# Nanobody designs against an archaeal 8-oxo-dGTP diphosphatase

The target is 8-oxo-dGTP diphosphatase from a Candidatus Bathyarchaeota archaeon: MPSTVPIPMITVAGGIIQKDDKILIAQRHRDDTHGLKWEFPGGTLKPDECGEDGVVREIMEELGIVVDVVCYYGSYTEPPLRILYYLLRYVSGEIRLTEHEQANWITKDELLDYDLLSGDLIIAQNLLSHPKNPLSR

The starting nanobody, numbered sequentially along its chain: QVQLQESGGGLVQAGGSLRLSCAASGNTQSLSVMGWYRQAPGKEREFVAAITTRGITNYADSVKGRFTISRDNAKNTVYLQMNSLKPEDTAVYYCASISRGYWGQGTQVTVSS

Predicted structure:
Amino acid sequence: MPSTVPIPMITVAGGIIQKDDKILIAQRHRDDTHGLKWEFPGGTLKPDECGEDGVVREIMEELGIVVDVVCYYGSYTEPPLRILYYLLRYVSGEIRLTEHEQANWITKDELLDYDLLSGDLIIAQNLLSHPKNPLSR
Amino acid sequence: QVQLQESGGGLVQAGGSLRLSCAASGNTQSLSVMGWYRQAPGKEREFVAAITTRGITNYADSVKGRFTISRDNAKNTVYLQMNSLKPEDTAVYYCASISRGYWGQGTQVTVSS
């Protein structure tokens, strides 16, 4: 058992959303923490909410689109934040921005052209190092 | 660990209405985004509508303005009200937990002209 008092963690779920051969990235609102940086969209999980449920819900609420879960991809921890990343498939809807400045469907090879948040950058680099990703057919 | 049971399908004339129900049982505490899909003979299963626990909805373009998804959290039940039905709406309709990949057995809707 750990010998120290646990730091309260804030769990966030992020979505690597694929539509055809493209991935969705979104630019944070200028007034947000790390404003104008780019990210895989998502949000903070509710109490007792699993990452799959939270990421699908947050994307529907923030971007107006429906996605389903392909699989868990990985995580990034920078206390007090823990970010769970999921591979997601686009299902329906047109993007409607409620929290972001803009959103772009880009190819995987374009990911590093964007000024990504630290955790998202690590995930993007990992996606590029695996030529067979689970989103490819 | 979750069972989804659809009901309310049947035969209806074009222009008519039907209301589908989807009762969830088992470990329902984490069900968040629920929805409906449909599959016509010889076609791929397609998205129809989705709803969050807070009531935020999304609809396929082909059903907007005609179909309404709703939920009753006390009954763990999701509904699809289908108005102004067309023969093109003929399909097996499936209730789904979109994030968890749980599916019902389906209920047939047939719209006659």

All structures and binding effects here are computed, not measured.

## 1. What does R100->K do?

Computed binding stays about level. In CDR3, R100 touches target C50 and forms a salt bridge with target D53. Lysine keeps only a contact with D53, while binder S32 gains a hydrogen bond to target E49, which may compensate. The starting sequence remains the working design.

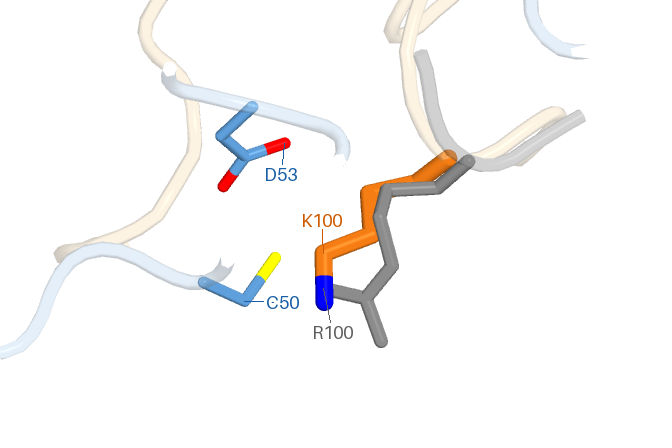
R100->K near target C50 and D53, with the old side chain gray, the new one orange and target residues blue. The close-ups each come from a single predicted structure, whose polar contacts are dashed; the description keeps to bonds found in a majority of the models.

## 2. How does R54->K + T57->M + S99->L fare?

The predicted effect is strongly negative, and the complex cannot be modelled reliably. Binder R54 pairs with target E61, T57 grazes target M60, and S99 hydrogen-bonds to target D53 beside V56. Leucine cannot make that bond and may crowd the helix. All three are dropped.

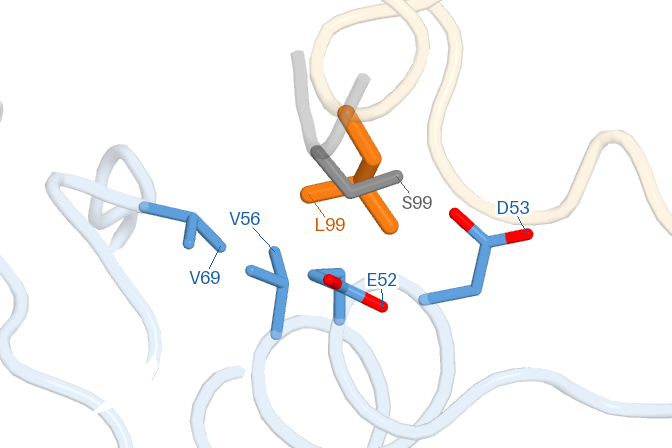
S99->L beside target E52, D53, V56 and V69.

## 3. What happens with S32->D?

It is predicted to improve binding. In CDR1, serine rests against target D53, whereas aspartate forms a salt bridge with target K46 and leans on R57. These basic neighbours plausibly outweigh the nearby like charge of target E61 and a lost contact between binder I98 and target V66. D32 joins the working design.

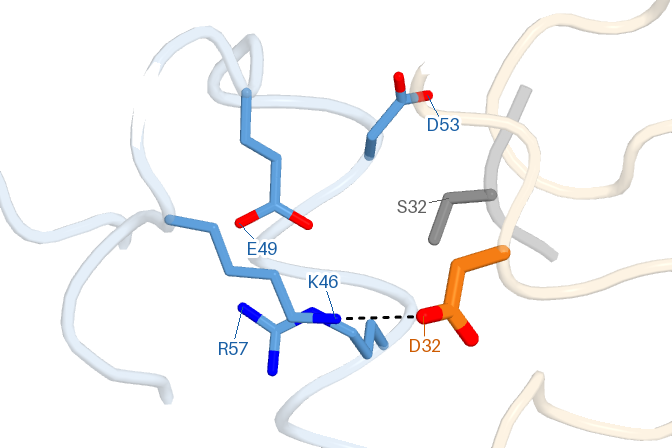
S32->D among target K46, E49, D53 and R57.

## 4. What comes of T52->F + R54->N + I56->Y?

Computed binding goes down sharply, with no dependable placement of the nanobody. In CDR2, T52 sits against target M60 and I56 against target E61, which R54 now only brushes. Two aromatic rings may be too bulky for this helix face. None is kept.

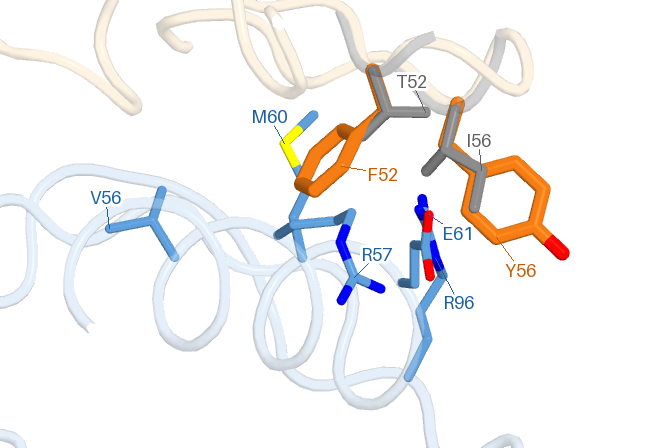
T52->F + I56->Y laid onto the earlier pose, near target M60 and E61.

## 5. And L31->I + R54->K?

This design is predicted to bind more tightly. Lysine lies along target E61 and restores the salt bridge that arginine no longer makes. I31 just reaches target D53, where leucine had no lasting contact. The renewed charge pair is a plausible cause, though neither replacement is tested alone. Both are carried forward.

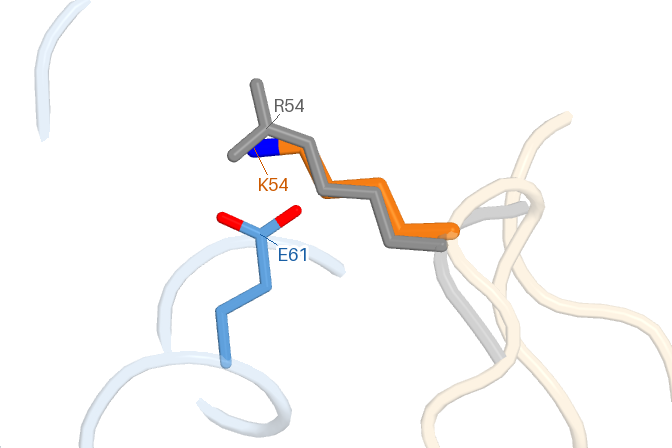
R54->K beside target E61.

## 6. What is the effect of Q29->S + T53->S + S99->G?

The predicted effect is positive. Binder position 29 still has no stable contact, and 53 still skims target K46. Glycine gives up serine's hydrogen bond to target D53, but new contacts appear: framework Y37 hydrogen-bonds to target D68, I98 meets target V56, and the R100 backbone bonds to D53. Removing a side chain may let CDR3 settle closer. All three enter the working design.

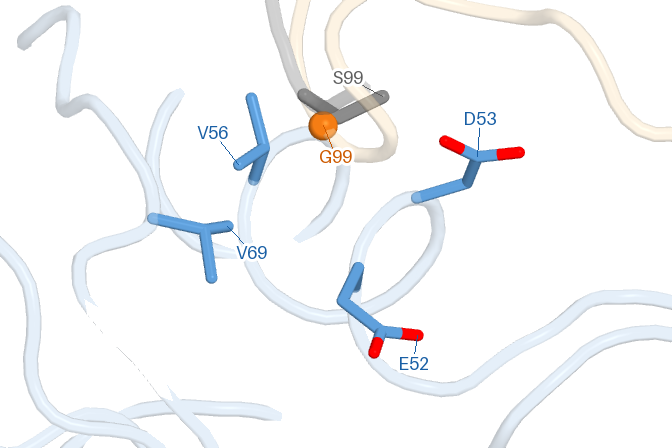
S99->G facing target E52, D53, V56 and V69.

## 7. Where does I56->Y + G99->H + R100->N lead?

It is predicted to impair binding severely, and the binding mode becomes uncertain. Asparagine cannot reproduce R100's salt bridge with target D53, histidine adds bulk near target V56, and tyrosine enlarges the side chain against target E61. Any could be responsible, and the set is discarded.

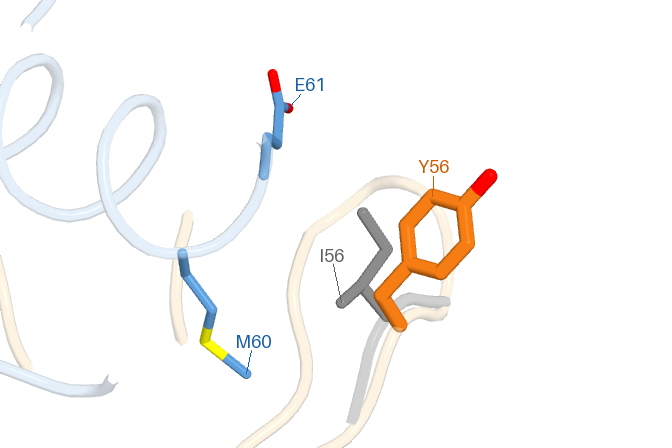
I56->Y laid onto the earlier pose, by target M60 and E61.

## 8. How about S30->Y + T52->D + Y59->F?

Computed binding goes down steeply. Y30 trades serine's hydrogen bond to target D53 for contacts along the target's K46–E49 loop, and the F59 backbone bonds to target S92. D52 hardly reaches target M60, and binder A50 and I56 lose M60 and E61 respectively, although binder V33 gains M60. Placing a charge beside methionine may loosen CDR2. Nothing carries over.

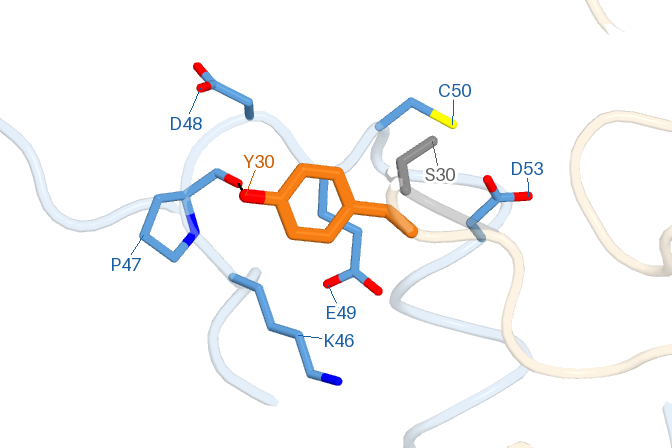
S30->Y by target K46, P47, D48, E49 and D53.

## 9. What does T52->V + T57->S + N58->Y bring?

The design is predicted to bind far more weakly, without a trustworthy arrangement. Binder N58 hydrogen-bonds to target S92 and the G64 backbone while touching V66, a fit that tyrosine is unlikely to copy. The replacements at 52 and 57, near target M60, are milder but cannot be cleared. The working design stands.

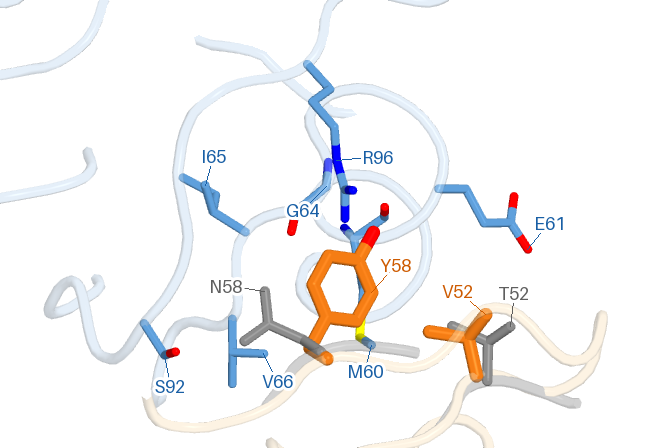
N58->Y + T52->V laid onto the earlier pose, near target M60, G64, V66 and S92.

## 10. What follows from S30->V + I31->V + I98->T?

The predicted effect is negative. V30 touches target D48 but cannot keep serine's bond to D53, and V31 loses its faint target contact. In CDR3, the smaller, more polar T98 only grazes target V56, probably weakening a hydrophobic contact. These are left behind.

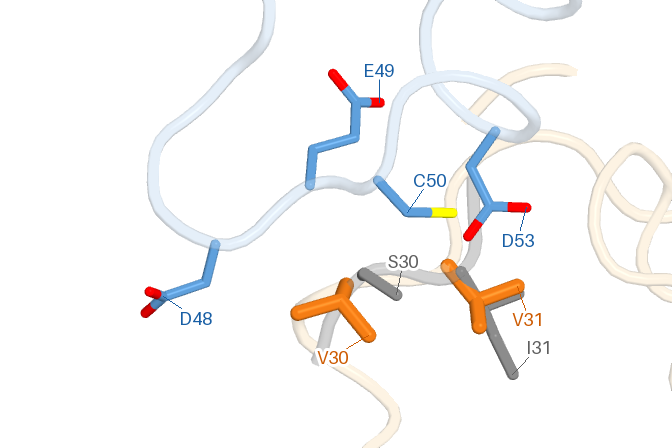
S30->V + I31->V near target D48, E49, C50 and D53.

## 11. What does S30->G + K54->R change?

Computed binding hardly moves. Glycine loses the hydrogen bond to target D53, while arginine preserves the salt bridge with target E61. This suggests that the bond from binder position 30 is dispensable and that either basic residue can serve at 54. The working design keeps S30 and K54.

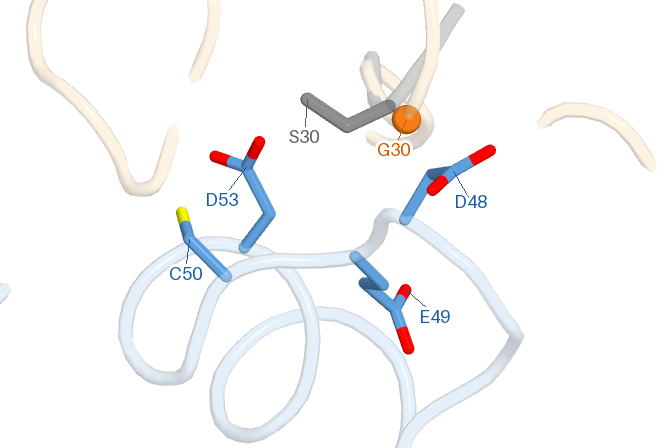
S30->G near target D48, E49, C50 and D53.

## 12. How does S30->H + G99->R + R100->W turn out?

Computed binding goes down drastically, and no convincing complex emerges. All three enlarge side chains around target D53. Tryptophan removes R100's salt bridge, and arginine at 99 may lack the room to replace it. The design is set aside.

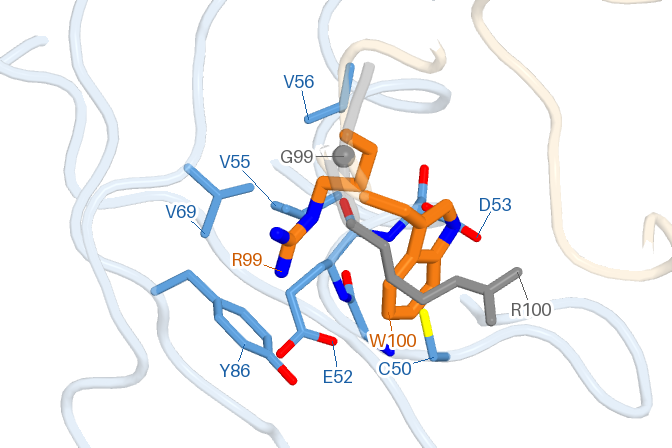
G99->R + R100->W laid onto the earlier pose, near target C50, E52, D53 and V56.

## 13. What about D32->S + K54->R + I56->V?

The combination is predicted to impair binding. Serine still touches target R57 but loses the salt bridge with K46. R54 stays paired with target E61, which the shorter V56 of the binder scarcely reaches, though binder T52 gains contact there. The loss is consistent with the benefit of D32 in design 3. None is adopted.

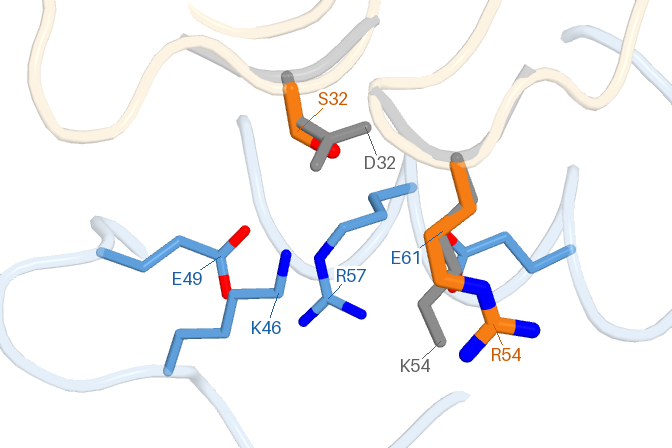
D32->S + K54->R with target K46, E49, R57 and E61.

## 14. What results from S30->F + N58->F + R100->V?

The predicted effect is heavily negative, leaving the nanobody's position unresolved. These nonpolar side chains cannot supply the bonds from S30 and R100 to target D53, or from N58 to target G64 and S92. Given design 11, the losses at 58 and 100 seem likelier causes, although bulk at 30 could matter. The working design is unchanged.

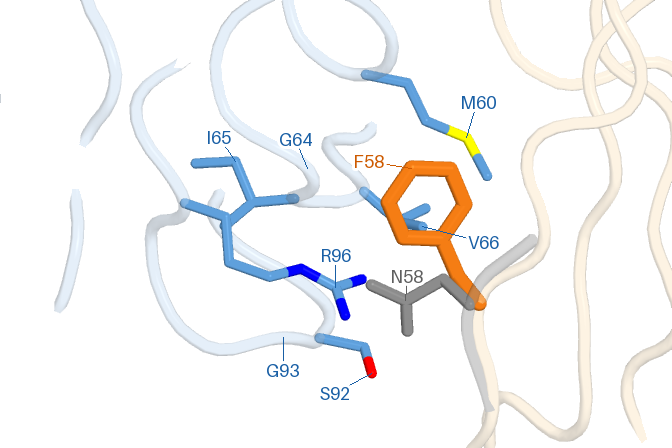
N58->F laid onto the earlier pose, near target G64, V66 and S92.

## 15. How does T52->M + K54->R + N58->Y compare?

It is predicted to bind much more weakly, with no reliable docking. Arginine at 54 appears tolerated in design 11, so suspicion falls on the longer side chain facing target M60 and the loss of N58's bonds to target G64 and S92. All are dropped.

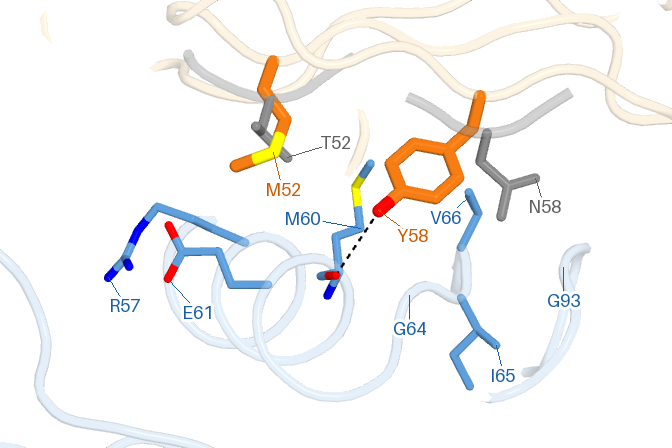
N58->Y + T52->M near target M60, E61, G64 and V66.

## 16. What happens with T52->Y + N58->H?

Computed binding again goes down a long way, and the pose is uncertain. Histidine can hydrogen-bond, but its ring may not match asparagine's geometry at target G64 and S92. Tyrosine may crowd target M60. Their effects cannot be separated, and neither is retained.

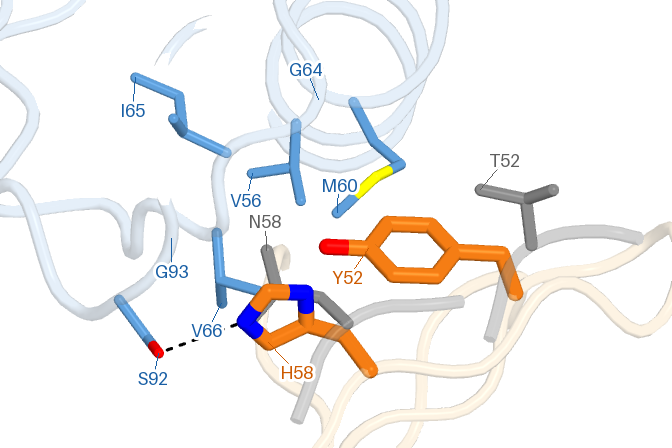
N58->H + T52->Y near target M60, G64, V66 and S92.

## 17. What is the result of S30->G + Y59->F + G99->I?

The set is predicted to impair binding greatly, yielding no credible complex. G30 appears tolerated in design 11, and Y59 only brushes target S92. Isoleucine at 99, where glycine lies near target D53 and V56, is therefore the likeliest cause. The set is not kept.

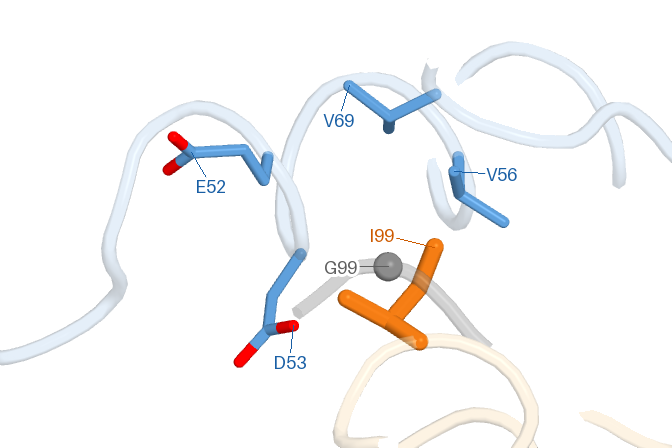
G99->I facing target E52, D53, V56 and V69.

## What does this target want from a binder?

Design 6 is the best overall and is predicted to bind far more tightly than the start. It carries Q29->S + L31->I + S32->D + T53->S + R54->K + S99->G: QVQLQESGGGLVQAGGSLRLSCAASGNTSSIDVMGWYRQAPGKEREFVAAITSKGITNYADSVKGRFTISRDNAKNTVYLQMNSLKPEDTAVYYCASIGRGYWGQGTQVTVSS

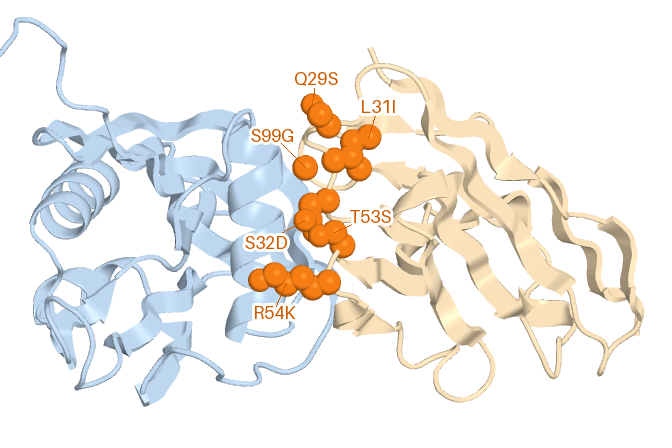
The final complex, with the target pale blue, the binder pale orange and side chains that differ from the start as orange spheres.

The predictions favor complementary charges: binder D32 for target K46, lysine or arginine at 54 for target E61, and a basic residue at 100 for target D53. Binder V33 and I98 provide hydrophobic cover for target V56, compact A50 and T52 meet target M60, I56 lies against target E61, and framework F47 rests on target V66, V91 and S92. Hydrogen bonds from binder N58 to target G64 and S92, and from Y37 to target D68, complete the interface.

The predictions also favor glycine at binder position 99. They argue against large side chains there, replacing T52 or N58, an aromatic ring at 56 and removing the charge at 100. These warnings all come from combined replacements, so the cost of each alone remains uncertain.